Engineer: The target is nucleoid-associated protein A2Z20_12205 from Bdellovibrionales, possibly just one domain of it: MKNFGGGGLHKLMQQANQMQNKMKKVKEELNEKEFEAGAGGDAVKVRINGAMKILSVTIKPDVMTAGDIEMLQDLVLTATNEAIKIARETTEGEMSKITGGMNMPGLY

The starting binder is a nanobody, numbered sequentially along its chain: QVQLVESGGGLVQAGGSLRLSCAASGSISNIFRMGWYRQAPGKQRELVAAIRSKEKLKYADSVKGRFTLSRDNAKNTVYLQMNSLKPEDTAVYYCNVFAEKYYWGQGTQVTVSS

Predicted structure:
């Protein structure tokens, strides 16, 4: 009971709040981190941040030479999904290191 | 730099079958898509079938159910099995690869007689 008398419960809640604040700060820093992925030897490149905001799409003119709109769509789709994957895996990996491997679904 | 070698074209009677092959060589580590286009006289080149590096297959509506595209990853070769051929399938068939840009084969003639 001494560990959960008035002082013990208050200290546990302070530790929980401190951890939550640290995770929030690190999440904000990861949100600004930038990632890049490409498709077709960088014929299409996508930049994204850790908040999953796409920052740019770059398309080399050679992609347009065959008049194949579906090829362009496929390249953009592929590069975009790869950029999302890299951003998610990196940010979740960094958060996992901070939480000691504790799973926190929904925080994303 | 990618080089393409096509083979398997020819003359066949309607209802018959042909198998085209296309082998890619050179700097092939980043191939995004391999496939076949065709061009009939007086018509624009059209996609026939394609396969992406992630095993996604696509067919033109006019060939679905009759043509089968497959890939031998060890040889970087795609095959187009063409069954139930029709005179409308008569065209020059071009192998196509996209890596960092489009690469085209020289073309192989397919002629389907009625």
């Amino acid at each position: 009971m001494k560990n959960f008398g008035g002082g013990g419960l208050h200290k546990l809640m302070q530790q929980a709040n401190q951890m939550q604040n640290k995770m929030k700060k690190v999440k904000e820093e990861l949100n600004e981190k930038e990632f890049e992925a490409g498709a077709g030897g960088d014929a299409v490149k996508v930049r994204i941040n850790g908040a999953m905001k796409i920052l740019s799409v770059t398309i080399k003119p050679d992609v347009m030479t065959a008049g194949d709109i579906e090829m362009l769509q496929d390249l953009v789709l592929t590069a975009t999904n790869e950029a999302i994957k890299i951003a998610r895996e990196t940010t979740e990996g960094e958060m996992s290191k901070i939480t000691g491997g504790m799973n926190m679904p929904g925080l994303y | 730099q990618v080089q393409l070698v096509e083979s398997g074209g020819g003359l066949v009677q309607a209802g018959g079958s042909l198998r085209l092959s296309c082998a890619a060589s050179g700097s092939i580590s980043n191939i995004f898509r391999m496939g076949w286009y065709r061009q009939a006289p007086g018509k624009q080149r059209e996609l026939v079938a394609a396969i992406r590096s992630k095993e996604k297959l696509k067919y033109a509506d006019s060939v679905k159910g009759r043509f089968t595209l497959s890939r031998d990853n060890a040889k970087n070769t795609v095959y187009l099995q063409m069954n139930s051929l029709k005179p409308e399938d008569t065209a020059v068939y071009y192998c196509n690869v996209f890596a960092e840009k489009y690469y085209w084969g020289q073309g192989t003639q397919v002629t389907v007689s009625s």

Where does it sit?

Analyst: On a largely helical surface, where target Ala43, Val63, Met71 and Leu75 offer nonpolar packing beside the acidic Asp62, Asp68, Glu70 and Asp74. Every structure and outcome discussed here is computed, not measured.

Engineer: The first variant carries Phe98Val and Ala99His, both in CDR3. How does it fare?

Analyst: It shows a large predicted loss. Binder Phe98 originally rests against target Ala43, Val63, Met71 and Leu75, while Ala99 grazes Gly40 and Gly41. The variant has no reliable pose. Valine may be too short for that patch, though histidine could also be at fault.

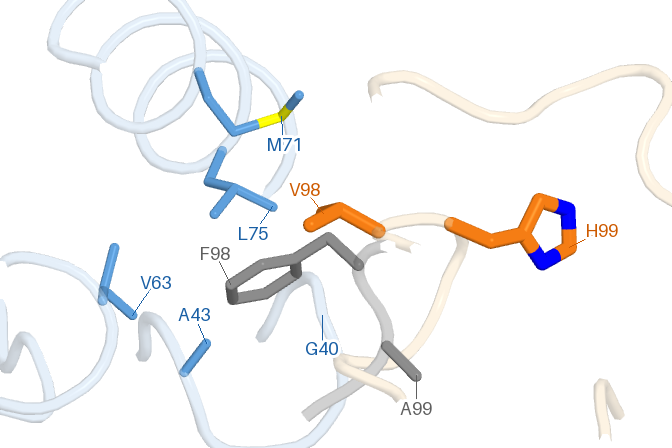
Phe98Val and Ala99His near target Ala43, Val63, Met71 and Leu75, with old side chains gray, new ones orange and target residues blue. The close-ups each come from a single predicted structure, whose polar contacts are dashed; the discussion ignores those that don't recur across predictions.

Engineer: What about Arg33Asn in CDR1 with Phe98Gly?

Analyst: That is a predicted loss, again without a trustworthy placement. Binder Arg33 normally forms a salt bridge with target Asp68 and lies against Met71. Asparagine lacks its charge and reach, and glycine removes the ring at 98, so either could be responsible.

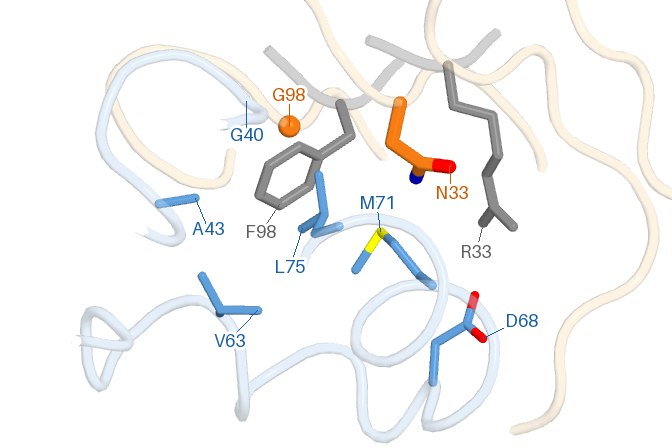
Arg33Asn and Phe98Gly near target Val63, Asp68, Met71 and Leu75.

Engineer: And Phe98Leu with Lys101Tyr?

Analyst: The predicted loss is large, and the pose is uncertain. Leucine keeps position 98 hydrophobic but lacks the broad ring, while tyrosine replaces a lysine that touches target Asp62. Phe98 looks important, although none of these variants changes it alone.

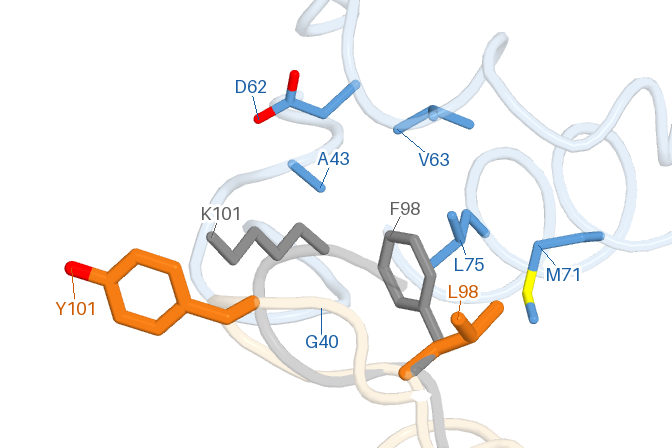
Phe98Leu and Lys101Tyr, laid onto the earlier pose, near target Asp62, Val63, Met71 and Leu75.

Engineer: What happens with Ser53Pro in CDR2 and Lys101Arg?

Analyst: They give a predicted gain, and both carry forward in the best design so far. Binder Ser53 has no stable contact, and proline only brushes target Thr78. Arg101 gives up lysine's contact with target Asp62, and Phe98 loses Val63. These contacts don't explain the gain; proline might stiffen the loop.

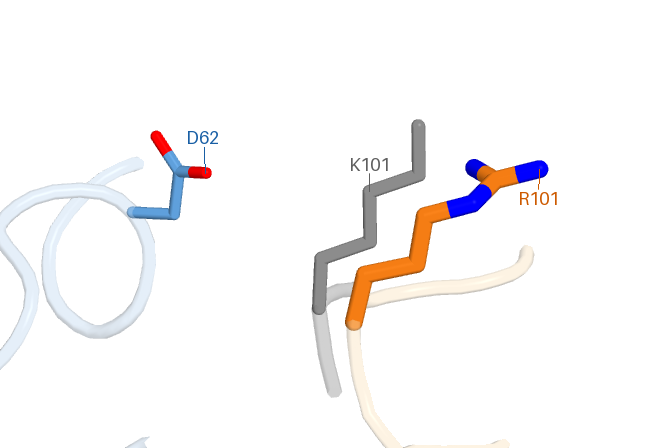
Lys101Arg near target Asp62.

Engineer: How do Glu100Asp and Tyr102His in CDR3 compare with that?

Analyst: Another predicted gain, so both are kept. Binder Tyr102 hydrogen-bonds to the backbone of target Val63 and leans on Val63, Ala66 and Met71. Histidine retains Met71 but settles against Asp62, with hydrogen bonds involving both its own backbone and the target's. Position 100 stays peripheral, while binder Pro53 now meets target Asp74. The compact polar ring plausibly suits this acidic edge, but the pair shares the credit.

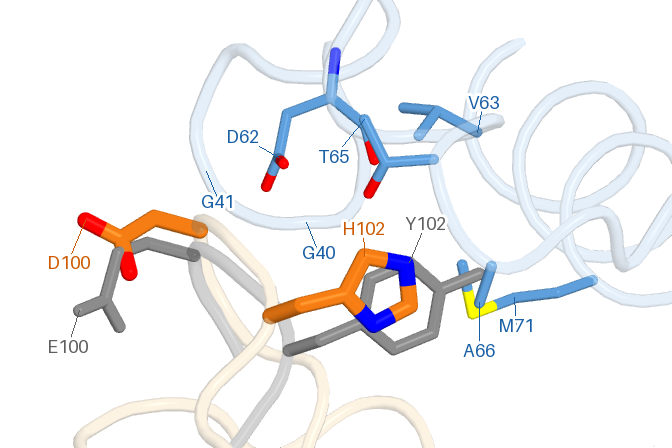
Glu100Asp and Tyr102His near target Gly40, Asp62, Val63 and Met71.

Engineer: What do Ile31Val in CDR1 and Ala99Ile do?

Analyst: The prediction is essentially unchanged, and neither is kept. Binder position 31 makes no lasting contact either way, and 99 still only skims target Gly40 and Gly41. Binder Phe32 loses target Met71 and His102 loses a hydrogen bond, at no evident cost.

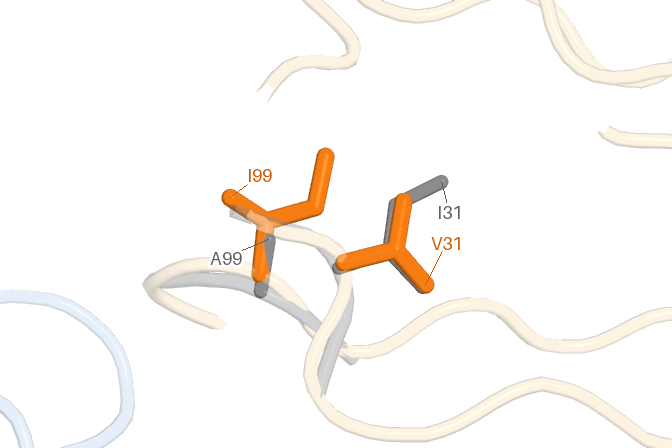
Ile31Val and Ala99Ile, with no target residue close enough to draw.

Engineer: What about Lys58Ser alone, in CDR2?

Analyst: It brings a predicted gain and joins the best design so far. Lysine's packing and salt bridge with target Glu70 give way to a serine hydrogen bond. Binder Arg33 gains its own salt bridge to Glu70, and framework Tyr37 closes against target Asp68, though Phe32 leaves Met71. A shorter side chain may let the neighboring arginine reach that acid.

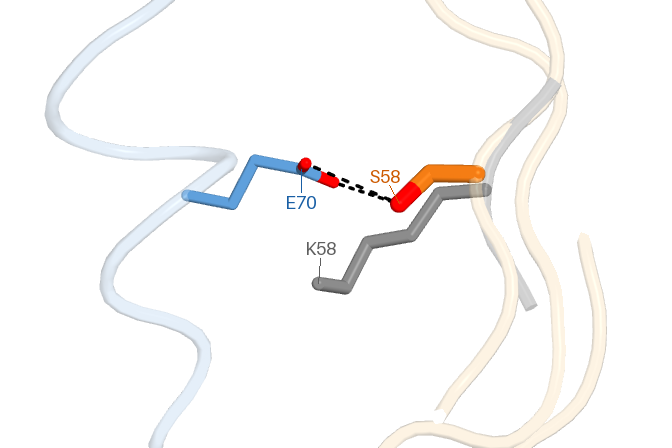
Lys58Ser beside target Glu70.

Engineer: And Asp100Thr with His102Met?

Analyst: A large predicted loss follows. Thr100 gains a backbone-to-backbone hydrogen bond with target Gly41, but Met102 abandons Asp62 and Met71, barely reaching Gly40, Gly41 and Ala43. Binder Phe98 loses target Ala43 and Val63, and Arg33 loses Glu70. CDR3 seems to shift, and the new contacts apparently don't compensate.

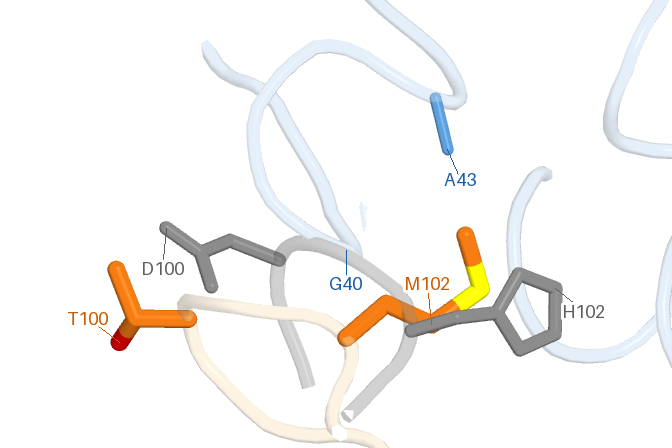
Asp100Thr and His102Met near target Gly40 and Ala43, with the old binder laid onto the new pose.

Engineer: How does Phe32Leu in CDR1 fare?

Analyst: That single mutation causes a large predicted loss. Binder Phe32 lies along target Asp74, Leu75 and Thr78, and with leucine no dependable pose emerges. Hydrophobicity alone appears insufficient: this stretch of helix probably needs the ring's size and flat face.

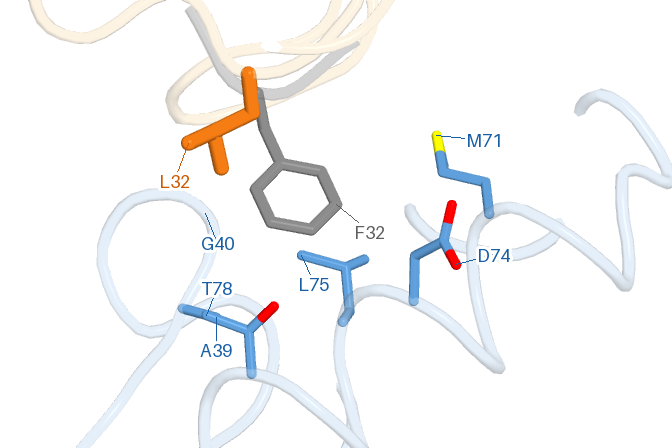
Phe32Leu, laid onto the earlier pose, near target Met71, Asp74, Leu75 and Thr78.

Engineer: What about Arg52Gln in CDR2 with Asp100Ser?

Analyst: Together they produce a predicted loss. Binder Arg52 forms salt bridges with target Glu70 and Asp74, whereas glutamine only touches and hydrogen-bonds to Asp74. Ser100 bonds to the backbone of target Gly40, and binder Lys56 pairs with Asp74 as Arg33 lets go of it. Removing a positive charge between two acids is the likelier cause.

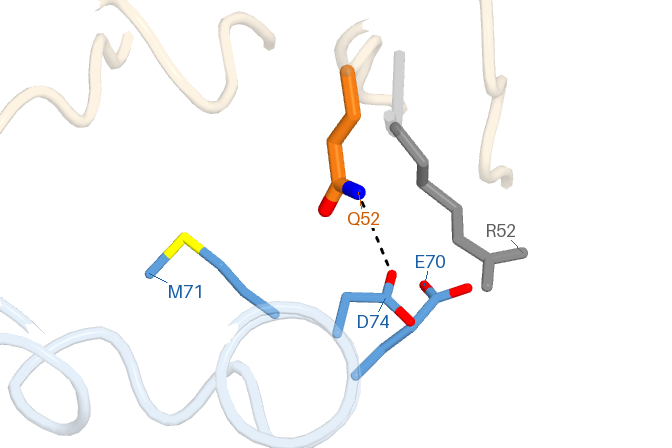
Arg52Gln near target Glu70, Met71 and Asp74.

Engineer: And Pro53Ala?

Analyst: The outcome is a predicted loss. Proline sits against target Asp74, while alanine makes no consistent contact. This isolates a contribution from binder Pro53, perhaps through packing, loop rigidity or both.

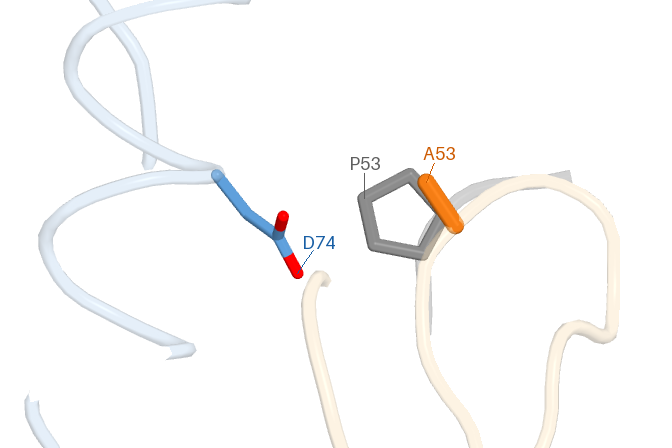
Pro53Ala near target Asp74.

Engineer: What does His102Ser do?

Analyst: It gives a predicted loss. The hydrogen bonds to target Asp62 and the packing against Asp62 and Met71 disappear, leaving serine just brushing Ala66. Polarity alone seems inadequate without enough side chain to fill the space.

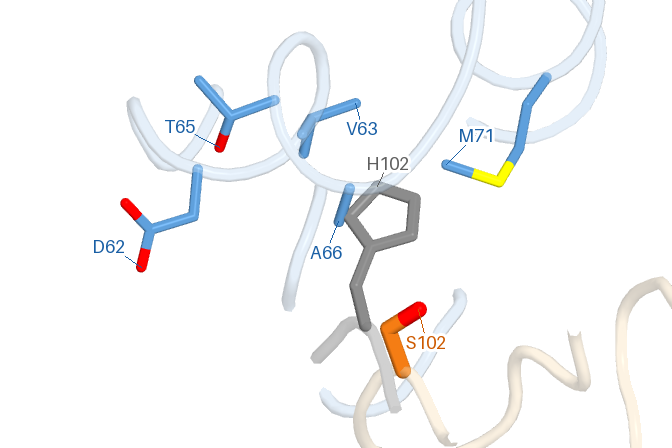
His102Ser near target Asp62, Ala66 and Met71.

Engineer: And Asp100Asn?

Analyst: No real change is predicted, so aspartate stays. Aspartate grazes target Gly40 and Ala43, and asparagine grazes Gly40 and Gly41. The negative charge seems unimportant at this fringe.

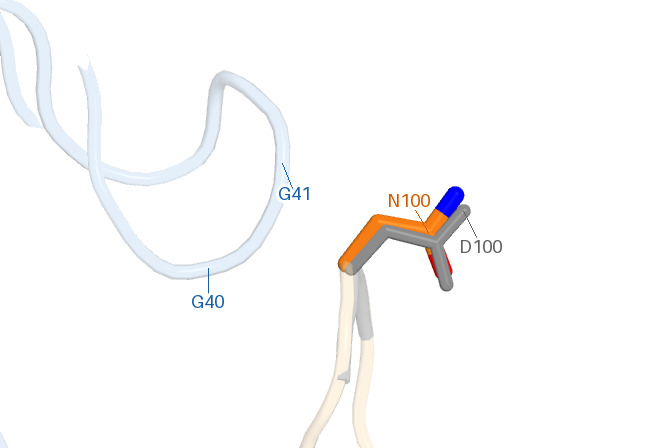
Asp100Asn near target Gly40 and Gly41.

Engineer: How about Arg33Gln with Asp100Glu?

Analyst: This variant shows a predicted loss. Binder Arg33 by now forms salt bridges with target Asp68, Glu70 and Asp74, and glutamine keeps only the packing against Met71. Binder Arg52 switches from target Glu70 to Asp68, while Glu100 remains marginal. The missing charge at 33 is the more plausible explanation.

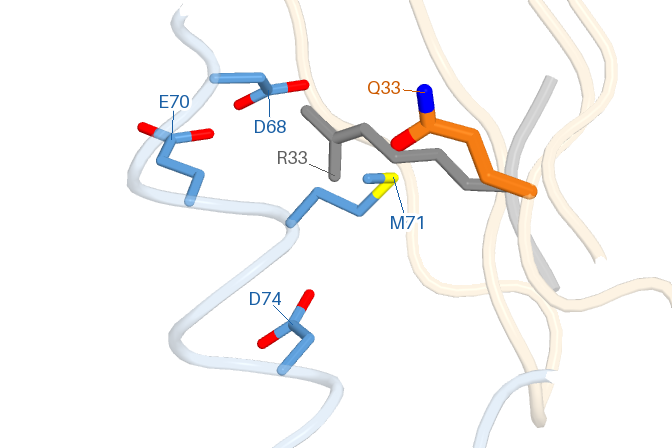
Arg33Gln near target Asp68, Glu70, Met71 and Asp74.

Engineer: What happens with Ala99Thr and His102Gln?

Analyst: They come out as a predicted loss. Thr99, like alanine, hardly reaches target Gly40. Gln102 keeps a hydrogen bond from its backbone to target Asp62 and adds contacts with Thr65 and Ala66, but loses histidine's packing on Asp62 and Met71. Binder Arg33 also releases target Glu70 and Asp74. Glutamine may seat the loop differently, though threonine's role is unresolved.

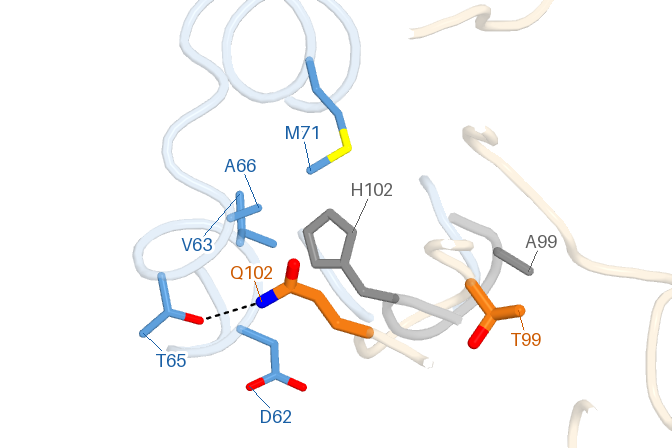
Ala99Thr and His102Gln near target Asp62, Thr65, Ala66 and Met71.

Engineer: And Arg52Tyr with His102Leu?

Analyst: The result is a large predicted loss, with no convincing pose. Tyrosine cannot reproduce arginine's salt bridges to target Glu70 and Asp74, and leucine lacks the polar ring that lies against Asp62. Either could contribute.

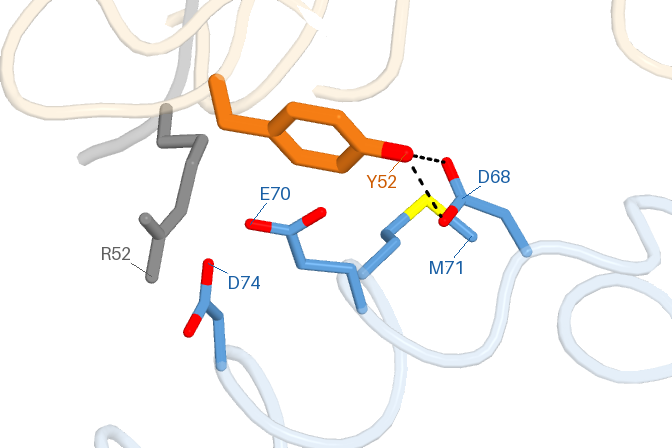
Arg52Tyr near target Asp68, Glu70, Met71 and Asp74.

Engineer: Which design is best overall?

Analyst: The one combining Ser53Pro, Lys58Ser, Glu100Asp, Lys101Arg and Tyr102His. It shows a large predicted gain over the start, with moderate confidence in the modelled interface.

Its sequence is: QVQLVESGGGLVQAGGSLRLSCAASGSISNIFRMGWYRQAPGKQRELVAAIRPKEKLSYADSVKGRFTLSRDNAKNTVYLQMNSLKPEDTAVYYCNVFADRHYWGQGTQVTVSS

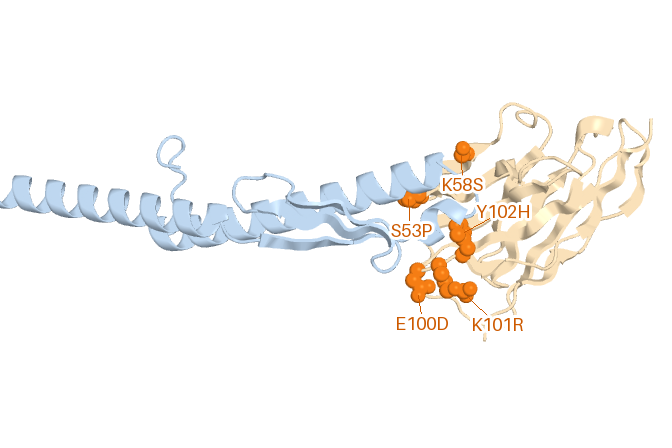
The whole final complex, with the target pale blue, the binder pale orange and side chains that differ from the start as orange spheres.

Engineer: So what does this target want from a binder?

Analyst: The predictions favor aromatic packing beside positive charge. Binder Phe32 covers target Asp74, Leu75 and Thr78, and Phe98 covers Ala43, Val63, Met71 and Leu75. Binder Arg33 and Arg52 engage the acidic cluster of target Asp68, Glu70 and Asp74. Around them, the predictions favor proline at 53, serine over lysine at 58, and histidine at 102 against target Asp62 and Met71. Framework Tyr37 and Trp104 both rest on target Ala66, but neither is varied.

Binder positions 31, 99 and 100 appear to tolerate at least modest changes. The predictions argue against shrinking either phenylalanine, neutralizing either arginine, or replacing Pro53 or His102, although the evidence for 33, 52 and 98 comes only from paired mutations.